# Side-chain swaps in a minibinder against NusB

The target is the transcription termination factor NusB from Mycoplasmatota, or possibly one domain of it. The binder is a helical protein of 75 residues.

Target sequence: MKKQANQRSQYQIRYDRLTFIYQALLLDLNLDEIYQAISQLEDLKDQEFLTNWTGLINQVPTIVSTHLKESWSWNRLDYMIKALFNLVITEAKVLKTEKAILISQATKLIQEYGDLNSIKLVSAILNKVI

Starting binder: MSEAKKALARKVRRAVDAAPGLSIADKKLLVVVLKNFMKANGIKSKKELAKFLKEESGDAKEGLEKIEQIFKDAQ

In silico complex, binder last:
Amino acid sequence: MKKQANQRSQYQIRYDRLTFIYQALLLDLNLDEIYQAISQLEDLKDQEFLTNWTGLINQVPTIVSTHLKESWSWNRLDYMIKALFNLVITEAKVLKTEKAILISQATKLIQEYGDLNSIKLVSAILNKVI
Amino acid sequence: MSEAKKALARKVRRAVDAAPGLSIADKKLLVVVLKNFMKANGIKSKKELAKFLKEESGDAKEGLEKIEQIFKDAQ
């Protein structure tokens, strides 16, 4: 039986959404630029998810900053880590994905792309805010 | 090139200029961003990317050196 060419695993879906959010943050895209980029995505569920994320862009830094230790601030976080918080907090709020699943997936993304030292920070904050 | 495309190119150039301050993890993701930008605009080489981005009053040779360093650092 042929594998469908456009079926993605849940991990690949999260990775693709992470890289979209990362690009938006790194390039400091304004809202109009973000909507334009969303409109060009092929997957309609990605479009819907990322549109919901735009409604949370200003909330995520506040939510995370409330739980950062004194030695950390939102602005000092790597862009990858900022994007990861945006992804995971949005999914928790919009799709109600179970906390354990989200923390496991965030850990996998850090293991592949991030600094392993960030895992403790990210999991601690996610446990409190999702 | 449209005004929207020019604005995006300026933002990409700004990210390239700021790249020395990024972690290795961020540089790896920046390479993904640059490759996606190149694909979207039909750009086939780092040299061509540097020329595409120079319309923001930049030096294309300096831009190419920065782009090459980002790709090298991300390896």

The site spans target helices and their neighbouring loops. At the start, the binder's first helix meets target L27, D28 and E33, while its second helix and the preceding loop cover target Y22, Q23, L26, D78 to M80, Y113 and G114.

All structures and effects on binding come from a model's predictions, not from measurement. Each trial alters the best binder so far, called the reference.

## Trial 1: D to W at 26, L to F at 30

Per the model, D to W at position 26 with L to F at position 30 probably lowers affinity sharply. In the reference, binder D26 hydrogen-bonds to the backbone of target Y79 and M80, and binder L30 rests against target L26. The variant has no reliable pose, perhaps because the rings crowd this surface.

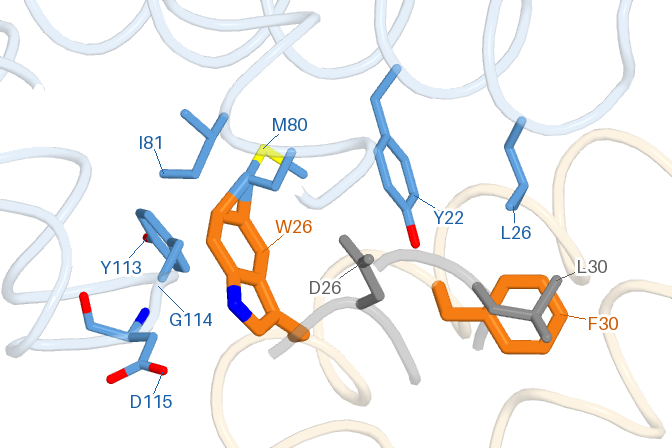
D to W at 26 and L to F at 30, old side chains gray and new orange, with target residues including Y22, L26 and M80 in blue. In every panel, a dashed line is a polar contact in that particular model; only those that persist from model to model count as bonds in the text.

## Trial 2: D to V at 26, V to F at 32, V to N at 33

As for D to V at position 26, V to F at 32 and V to N at 33, predicted binding ends up far worse. Valine cannot make aspartate's side-chain hydrogen bonds, and asparagine puts a polar group where binder V33 meets target Y22 and Q23. Binder V32 only grazes target Y15. The model cannot place this variant with confidence.

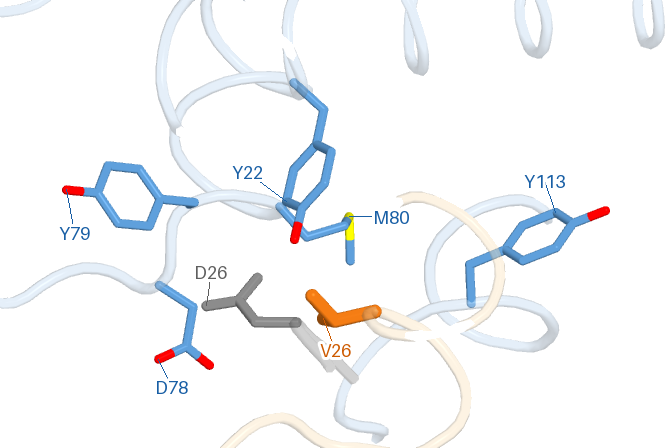
D to V at 26, with target Y22, D78, Y79 and M80.

## Trial 3: K to N at 11

Against the reference, the variant with K to N at position 11 is predicted to bind more weakly. This first-helix lysine forms a salt bridge with target E33 and a hydrogen bond to the backbone of target D28. Asparagine bonds to the backbone of target L27 instead, apparently a poor exchange for lysine's reach and charge.

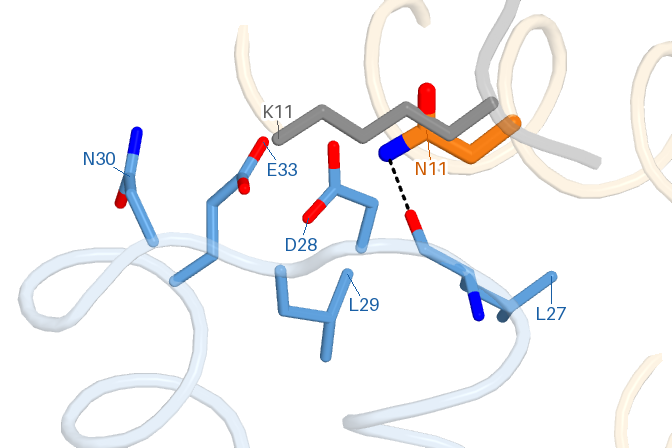
K to N at 11, with target L27, D28 and E33.

## Trial 4: K to R at 11, S to K at 23, L to M at 29

If K to R at position 11, S to K at 23 and L to M at 29 are introduced, the predicted verdict is little change. Arginine keeps the salt bridge to target E33, and lysine replaces serine's hydrogen bond to target D78 with a salt bridge. Methionine holds target Y22 but trades target M80 and Y113 for T19. Gains and losses may cancel, and the reference stays.

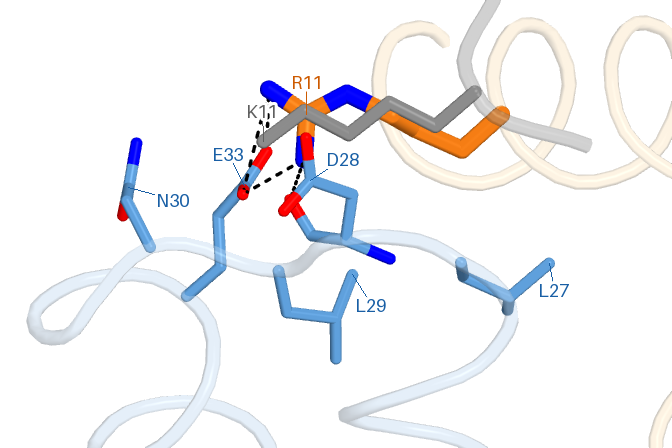
K to R at 11, with target L27, D28 and E33.

## Trial 5: L to Y at 8, A to M at 15

L to Y at position 8 with A to M at position 15: a worse binder in the prediction. Both original first-helix residues hardly reach the target. Tyrosine adds a hydrogen bond to target Q23, and methionine lies against target L26 and L27. These added contacts do not explain the loss.

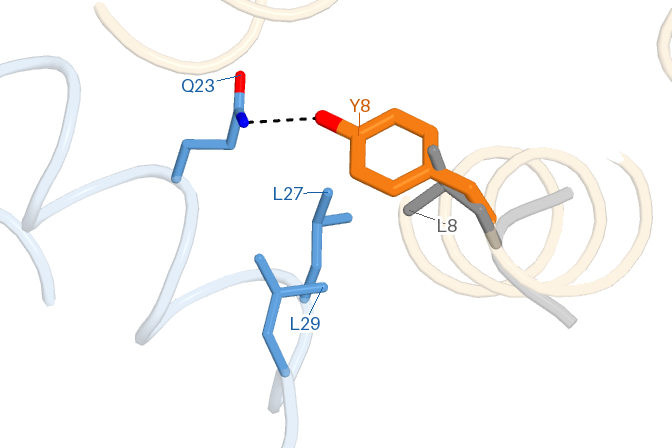
L to Y at 8, with target Q23, L27 and L29.

## Trial 6: D to L at 26, L to N at 29

Introduced into the reference, D to L at position 26 and L to N at position 29 produce a large predicted loss in binding. No dependable pose emerges. The chemistry looks reversed, with a greasy side chain offered to the backbone of target Y79 and M80, and a polar one to the rings of target Y22 and Y113.

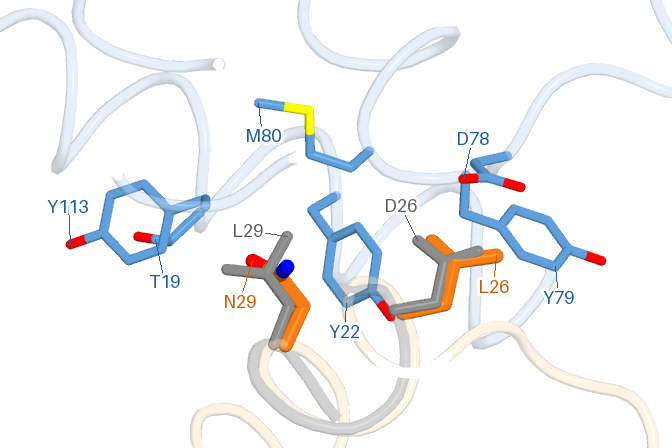
D to L at 26 and L to N at 29, laid onto the reference pose, with target Y22, Y79, M80 and Y113.

## Trial 7: L to F at 8, L to D at 30, V to N at 33

Per the model, L to F at position 8, L to D at 30 and V to N at 33 probably reduce affinity greatly. Binder L8 is peripheral, but binder L30 and V33 cover target L26, Y22 and Q23. Burying polar groups there may cost too much, though the pose is too uncertain to tell.

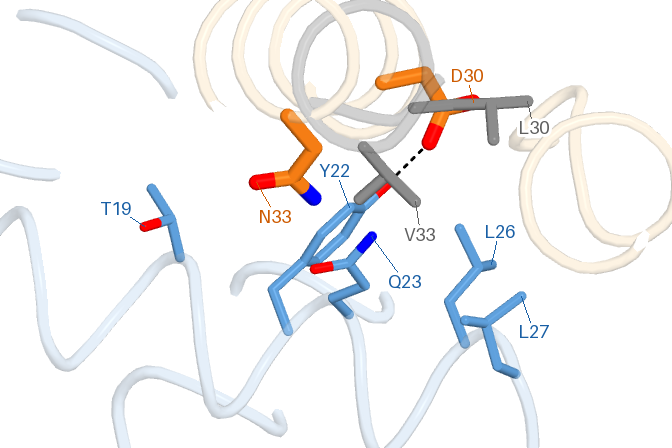
V to N at 33 and L to D at 30, with target Y22, Q23 and L26.

## Trial 8: A to K at 40

As for A to K at position 40, the design ends up binding better in the model. Alanine has no steady contact here, whereas lysine reaches from the second helix to hydrogen-bond with target Q40, plausibly extending the interface. Binder A15 also settles against target L26. This variant becomes the reference.

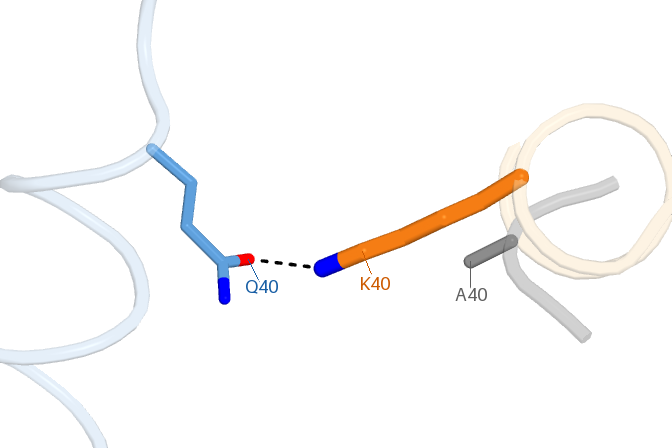
A to K at 40, with target Q40.

## Trial 9: A to F at 15, L to V at 29

Compared with the reference, the variant with A to F at position 15 and L to V at 29 is predicted to bind far more weakly. Phenylalanine adds contact with target L27, and valine retains target Y22 and M80. However, binder V12, L30 and V32 lose their contacts, suggesting that the changed side-chain sizes disturb neighbouring packing.

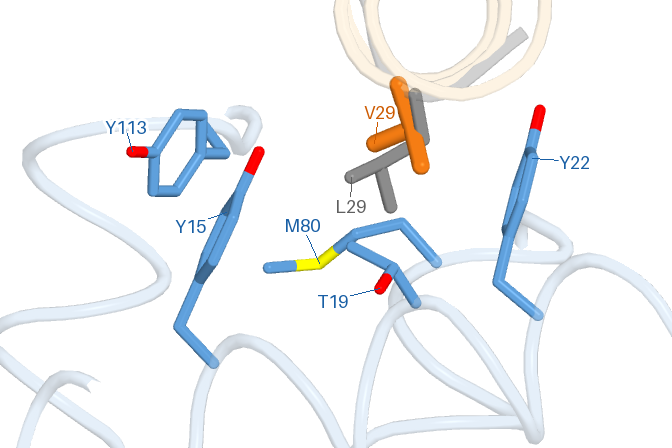
L to V at 29, with target Y22, M80 and Y113.

## Trial 10: S to T at 23, A to S at 25, V to S at 33

If S to T at position 23, A to S at 25 and V to S at 33 are introduced, the expected verdict is severe impairment. Threonine loses the hydrogen bond to target D78, while position 25 stays against target G114. Serine at 33 keeps target Q23 but loses target Y22, a hydrophobic contact that may matter.

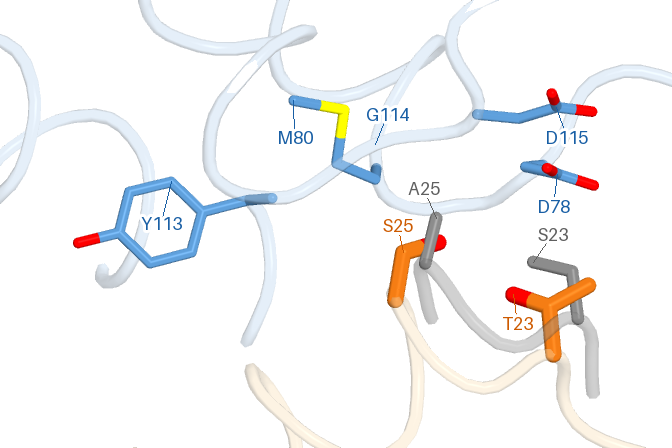
A to S at 25 and S to T at 23, with target D78 and G114.

## Trial 11: K to R at 11, A to Y at 15, A to K at 25

K to R at position 11, A to Y at 15 and A to K at 25: a much worse binder, as modelled. Tyrosine gains a hydrogen bond to target Q23, and lysine reaches target D115. Yet arginine makes no salt bridge to target E33 this time, and binder V12 leaves target L27. The bulky tyrosine may displace the first helix.

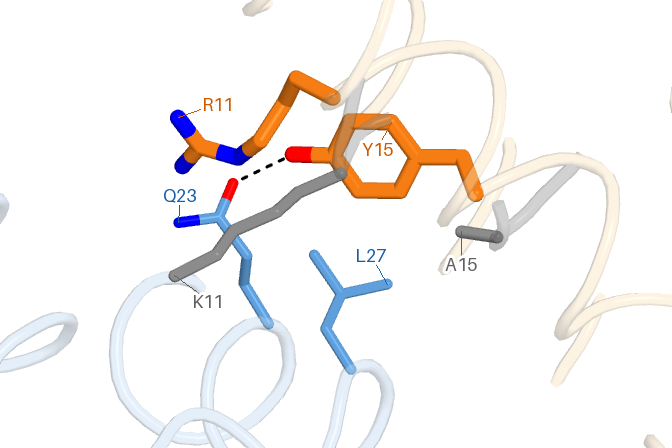
K to R at 11 and A to Y at 15, with the old binder laid onto the new pose beside target Q23 and L27.

## Trial 12: D to E at 26

Introduced into the reference, D to E at position 26 produces a loss in predicted binding. Glutamate keeps the hydrogen bond to the backbone of target Y79 but not M80, and binder loop residues L22 and S23 lose their contacts. With charge unchanged, the extra length is the likely problem.

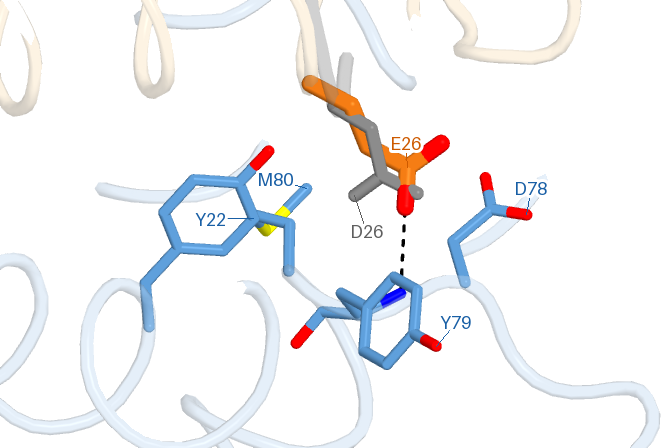
D to E at 26, with target Y22, D78, Y79 and M80.

## Trial 13: L to M at 30, I to L at 67

Per the model, L to M at position 30 with I to L at position 67 probably boosts affinity. Methionine sits against target L26 as leucine does, and position 67, in the fourth helix, has no steady target contact. Binder V33 gains target L26, while binder L22 and V32 each lose a contact. Neither swap can be credited alone, and both carry forward.

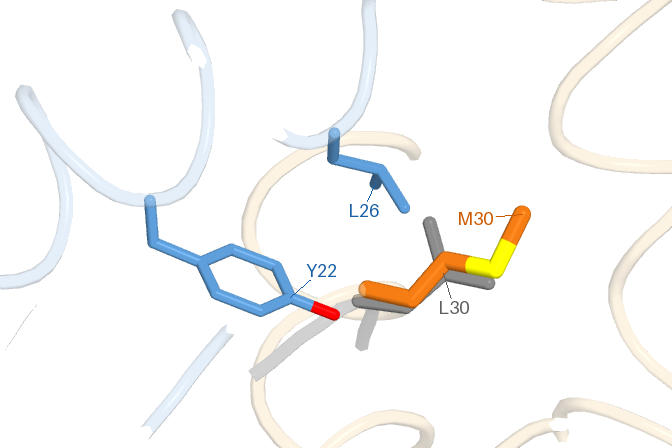
L to M at 30, with target Y22 and L26.

## Trial 14: A to R at 7

As for A to R at position 7, predicted binding ends up about the same. Alanine only brushes target E33, whereas arginine forms a salt bridge with it. That may add little because binder K11 already pairs with this glutamate. The swap is not kept.

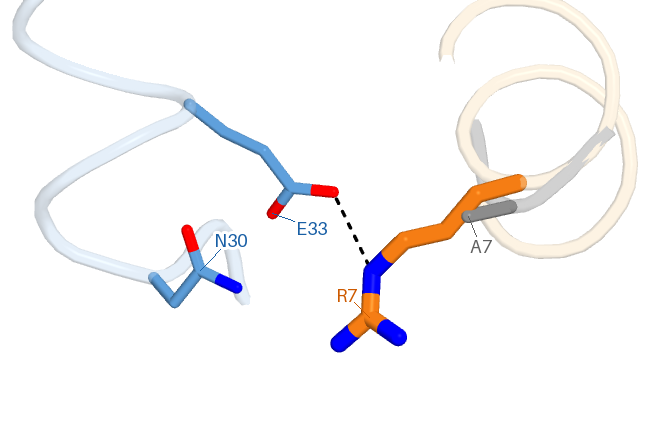
A to R at 7, with target N30 and E33.

## Trial 15: L to F at 22, L to K at 29, V to I at 33

Versus the reference, the variant with L to F at position 22, L to K at 29 and V to I at 33 binds far more weakly in the model. Phenylalanine gains target L26 and isoleucine loses it. Lysine hydrogen-bonds to target T19 and Y113 but leaves target M80, and those bonds may not repay placing a charge among hydrophobic residues.

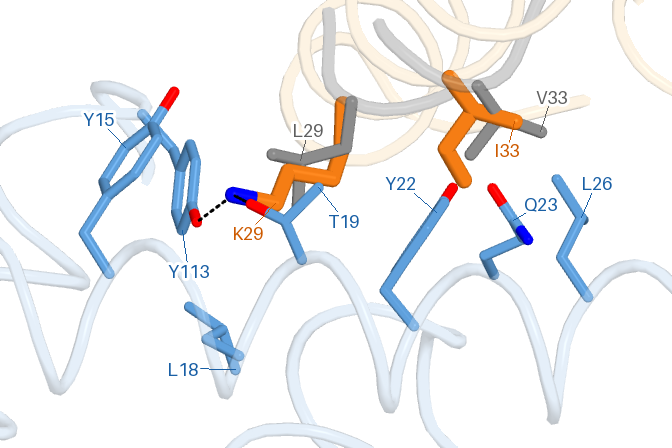
L to K at 29 and V to I at 33, with target T19, Y22, L26 and Y113.

## Trial 16: P to G at 20, K to L at 46, K to Y at 54

If P to G at position 20, K to L at 46 and K to Y at 54 are introduced, the computed verdict is improvement. None of these first- and third-helix positions steadily touches the target, before or after, so contacts offer no explanation. All three swaps enter the reference.

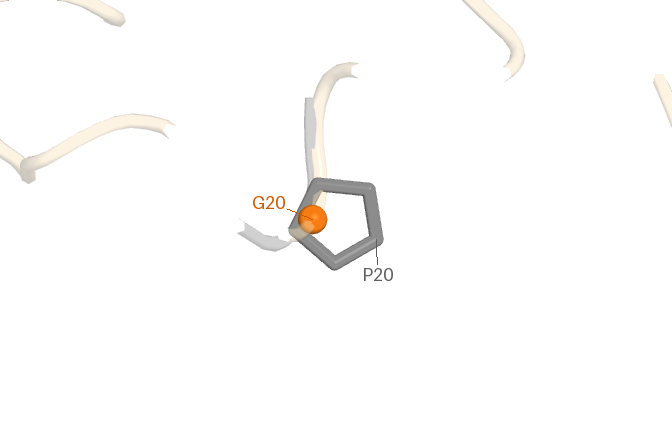
P to G at 20, with no target residue near enough to draw.

## Trial 17: M to A at 30

M to A at position 30: essentially no change in predicted binding. Alanine gives up most of the contact with target L26, but binder L22 picks that residue up, possibly compensating. The reference keeps methionine.

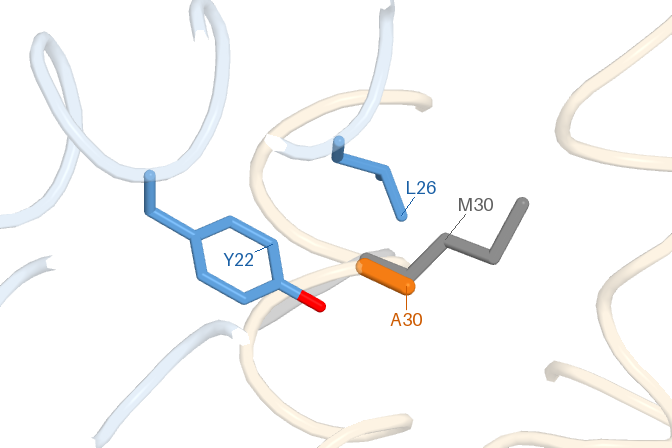
M to A at 30, with target Y22 and L26.

## Trial 18: S to A at 23

Introduced into the reference, S to A at position 23 produces little net change in modelled binding. The hydrogen bond to target D78 disappears and binder D26 loses some packing, while binder L22 gains target L26. The serine's bond seems dispensable, though the swap is not kept.

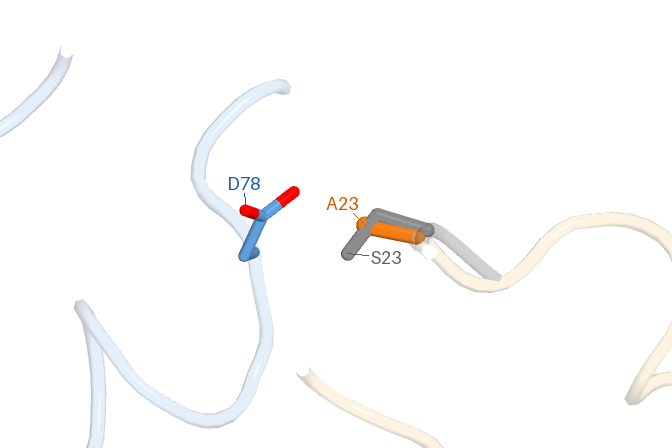
S to A at 23, with target D78.

## Trial 19: K to M at 11, L to Y at 29

Per the model, K to M at position 11 with L to Y at position 29 probably lowers affinity steeply. Methionine touches target Q23 in place of target D28 and E33, forfeiting the salt bridge. Tyrosine adds target L18 and a hydrogen bond to target T19, but the pose shifts, and binder V12 and A25 lose their contacts. Lost charge, added bulk or both may be responsible.

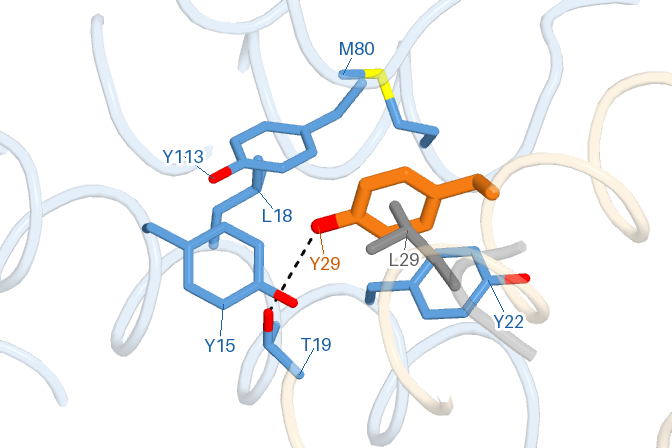
L to Y at 29, with target L18, T19, Y22, M80 and Y113.

## The final design and what NusB wants

The best design is the trial 16 variant, predicted to bind far better than the start. It carries P to G at position 20, L to M at 30, A to K at 40, K to L at 46, K to Y at 54 and I to L at 67.

Final binder: MSEAKKALARKVRRAVDAAGGLSIADKKLMVVVLKNFMKKNGIKSLKELAKFLYEESGDAKEGLEKLEQIFKDAQ

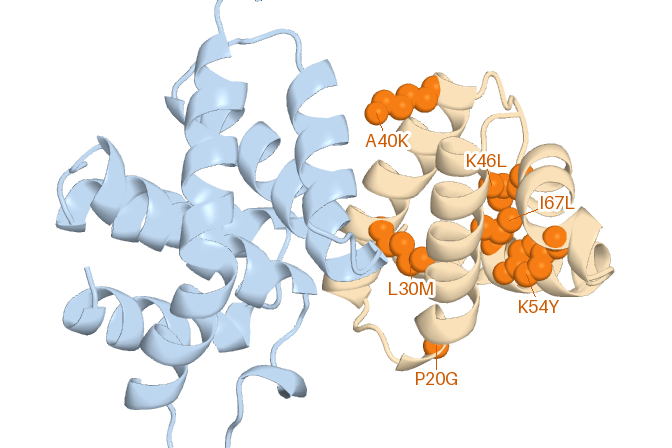
The final complex, target pale blue and binder pale orange, with side chains changed from the start as orange spheres.

The predictions favor aspartate at binder position 26, bonding to the backbone of target Y79 and M80 despite the like charge of target D78 nearby. They also favor a long, positive side chain at 11, paired with target E33. Single swaps support both preferences. Lysine at 40 helps when introduced, although its bond to target Q40 is not among the final design's steady contacts.

Combined swaps suggest, less firmly, a medium hydrophobic residue at 29 against target Y22, M80 and Y113, valine at 33, and a small residue at 15. Positions 23 and 30 each tolerate alanine. The predictions disfavor replacing binder D26 or removing the charge at 11, as well as variants with bulk at 15 or polar groups at 29 or 33, even when these make new contacts.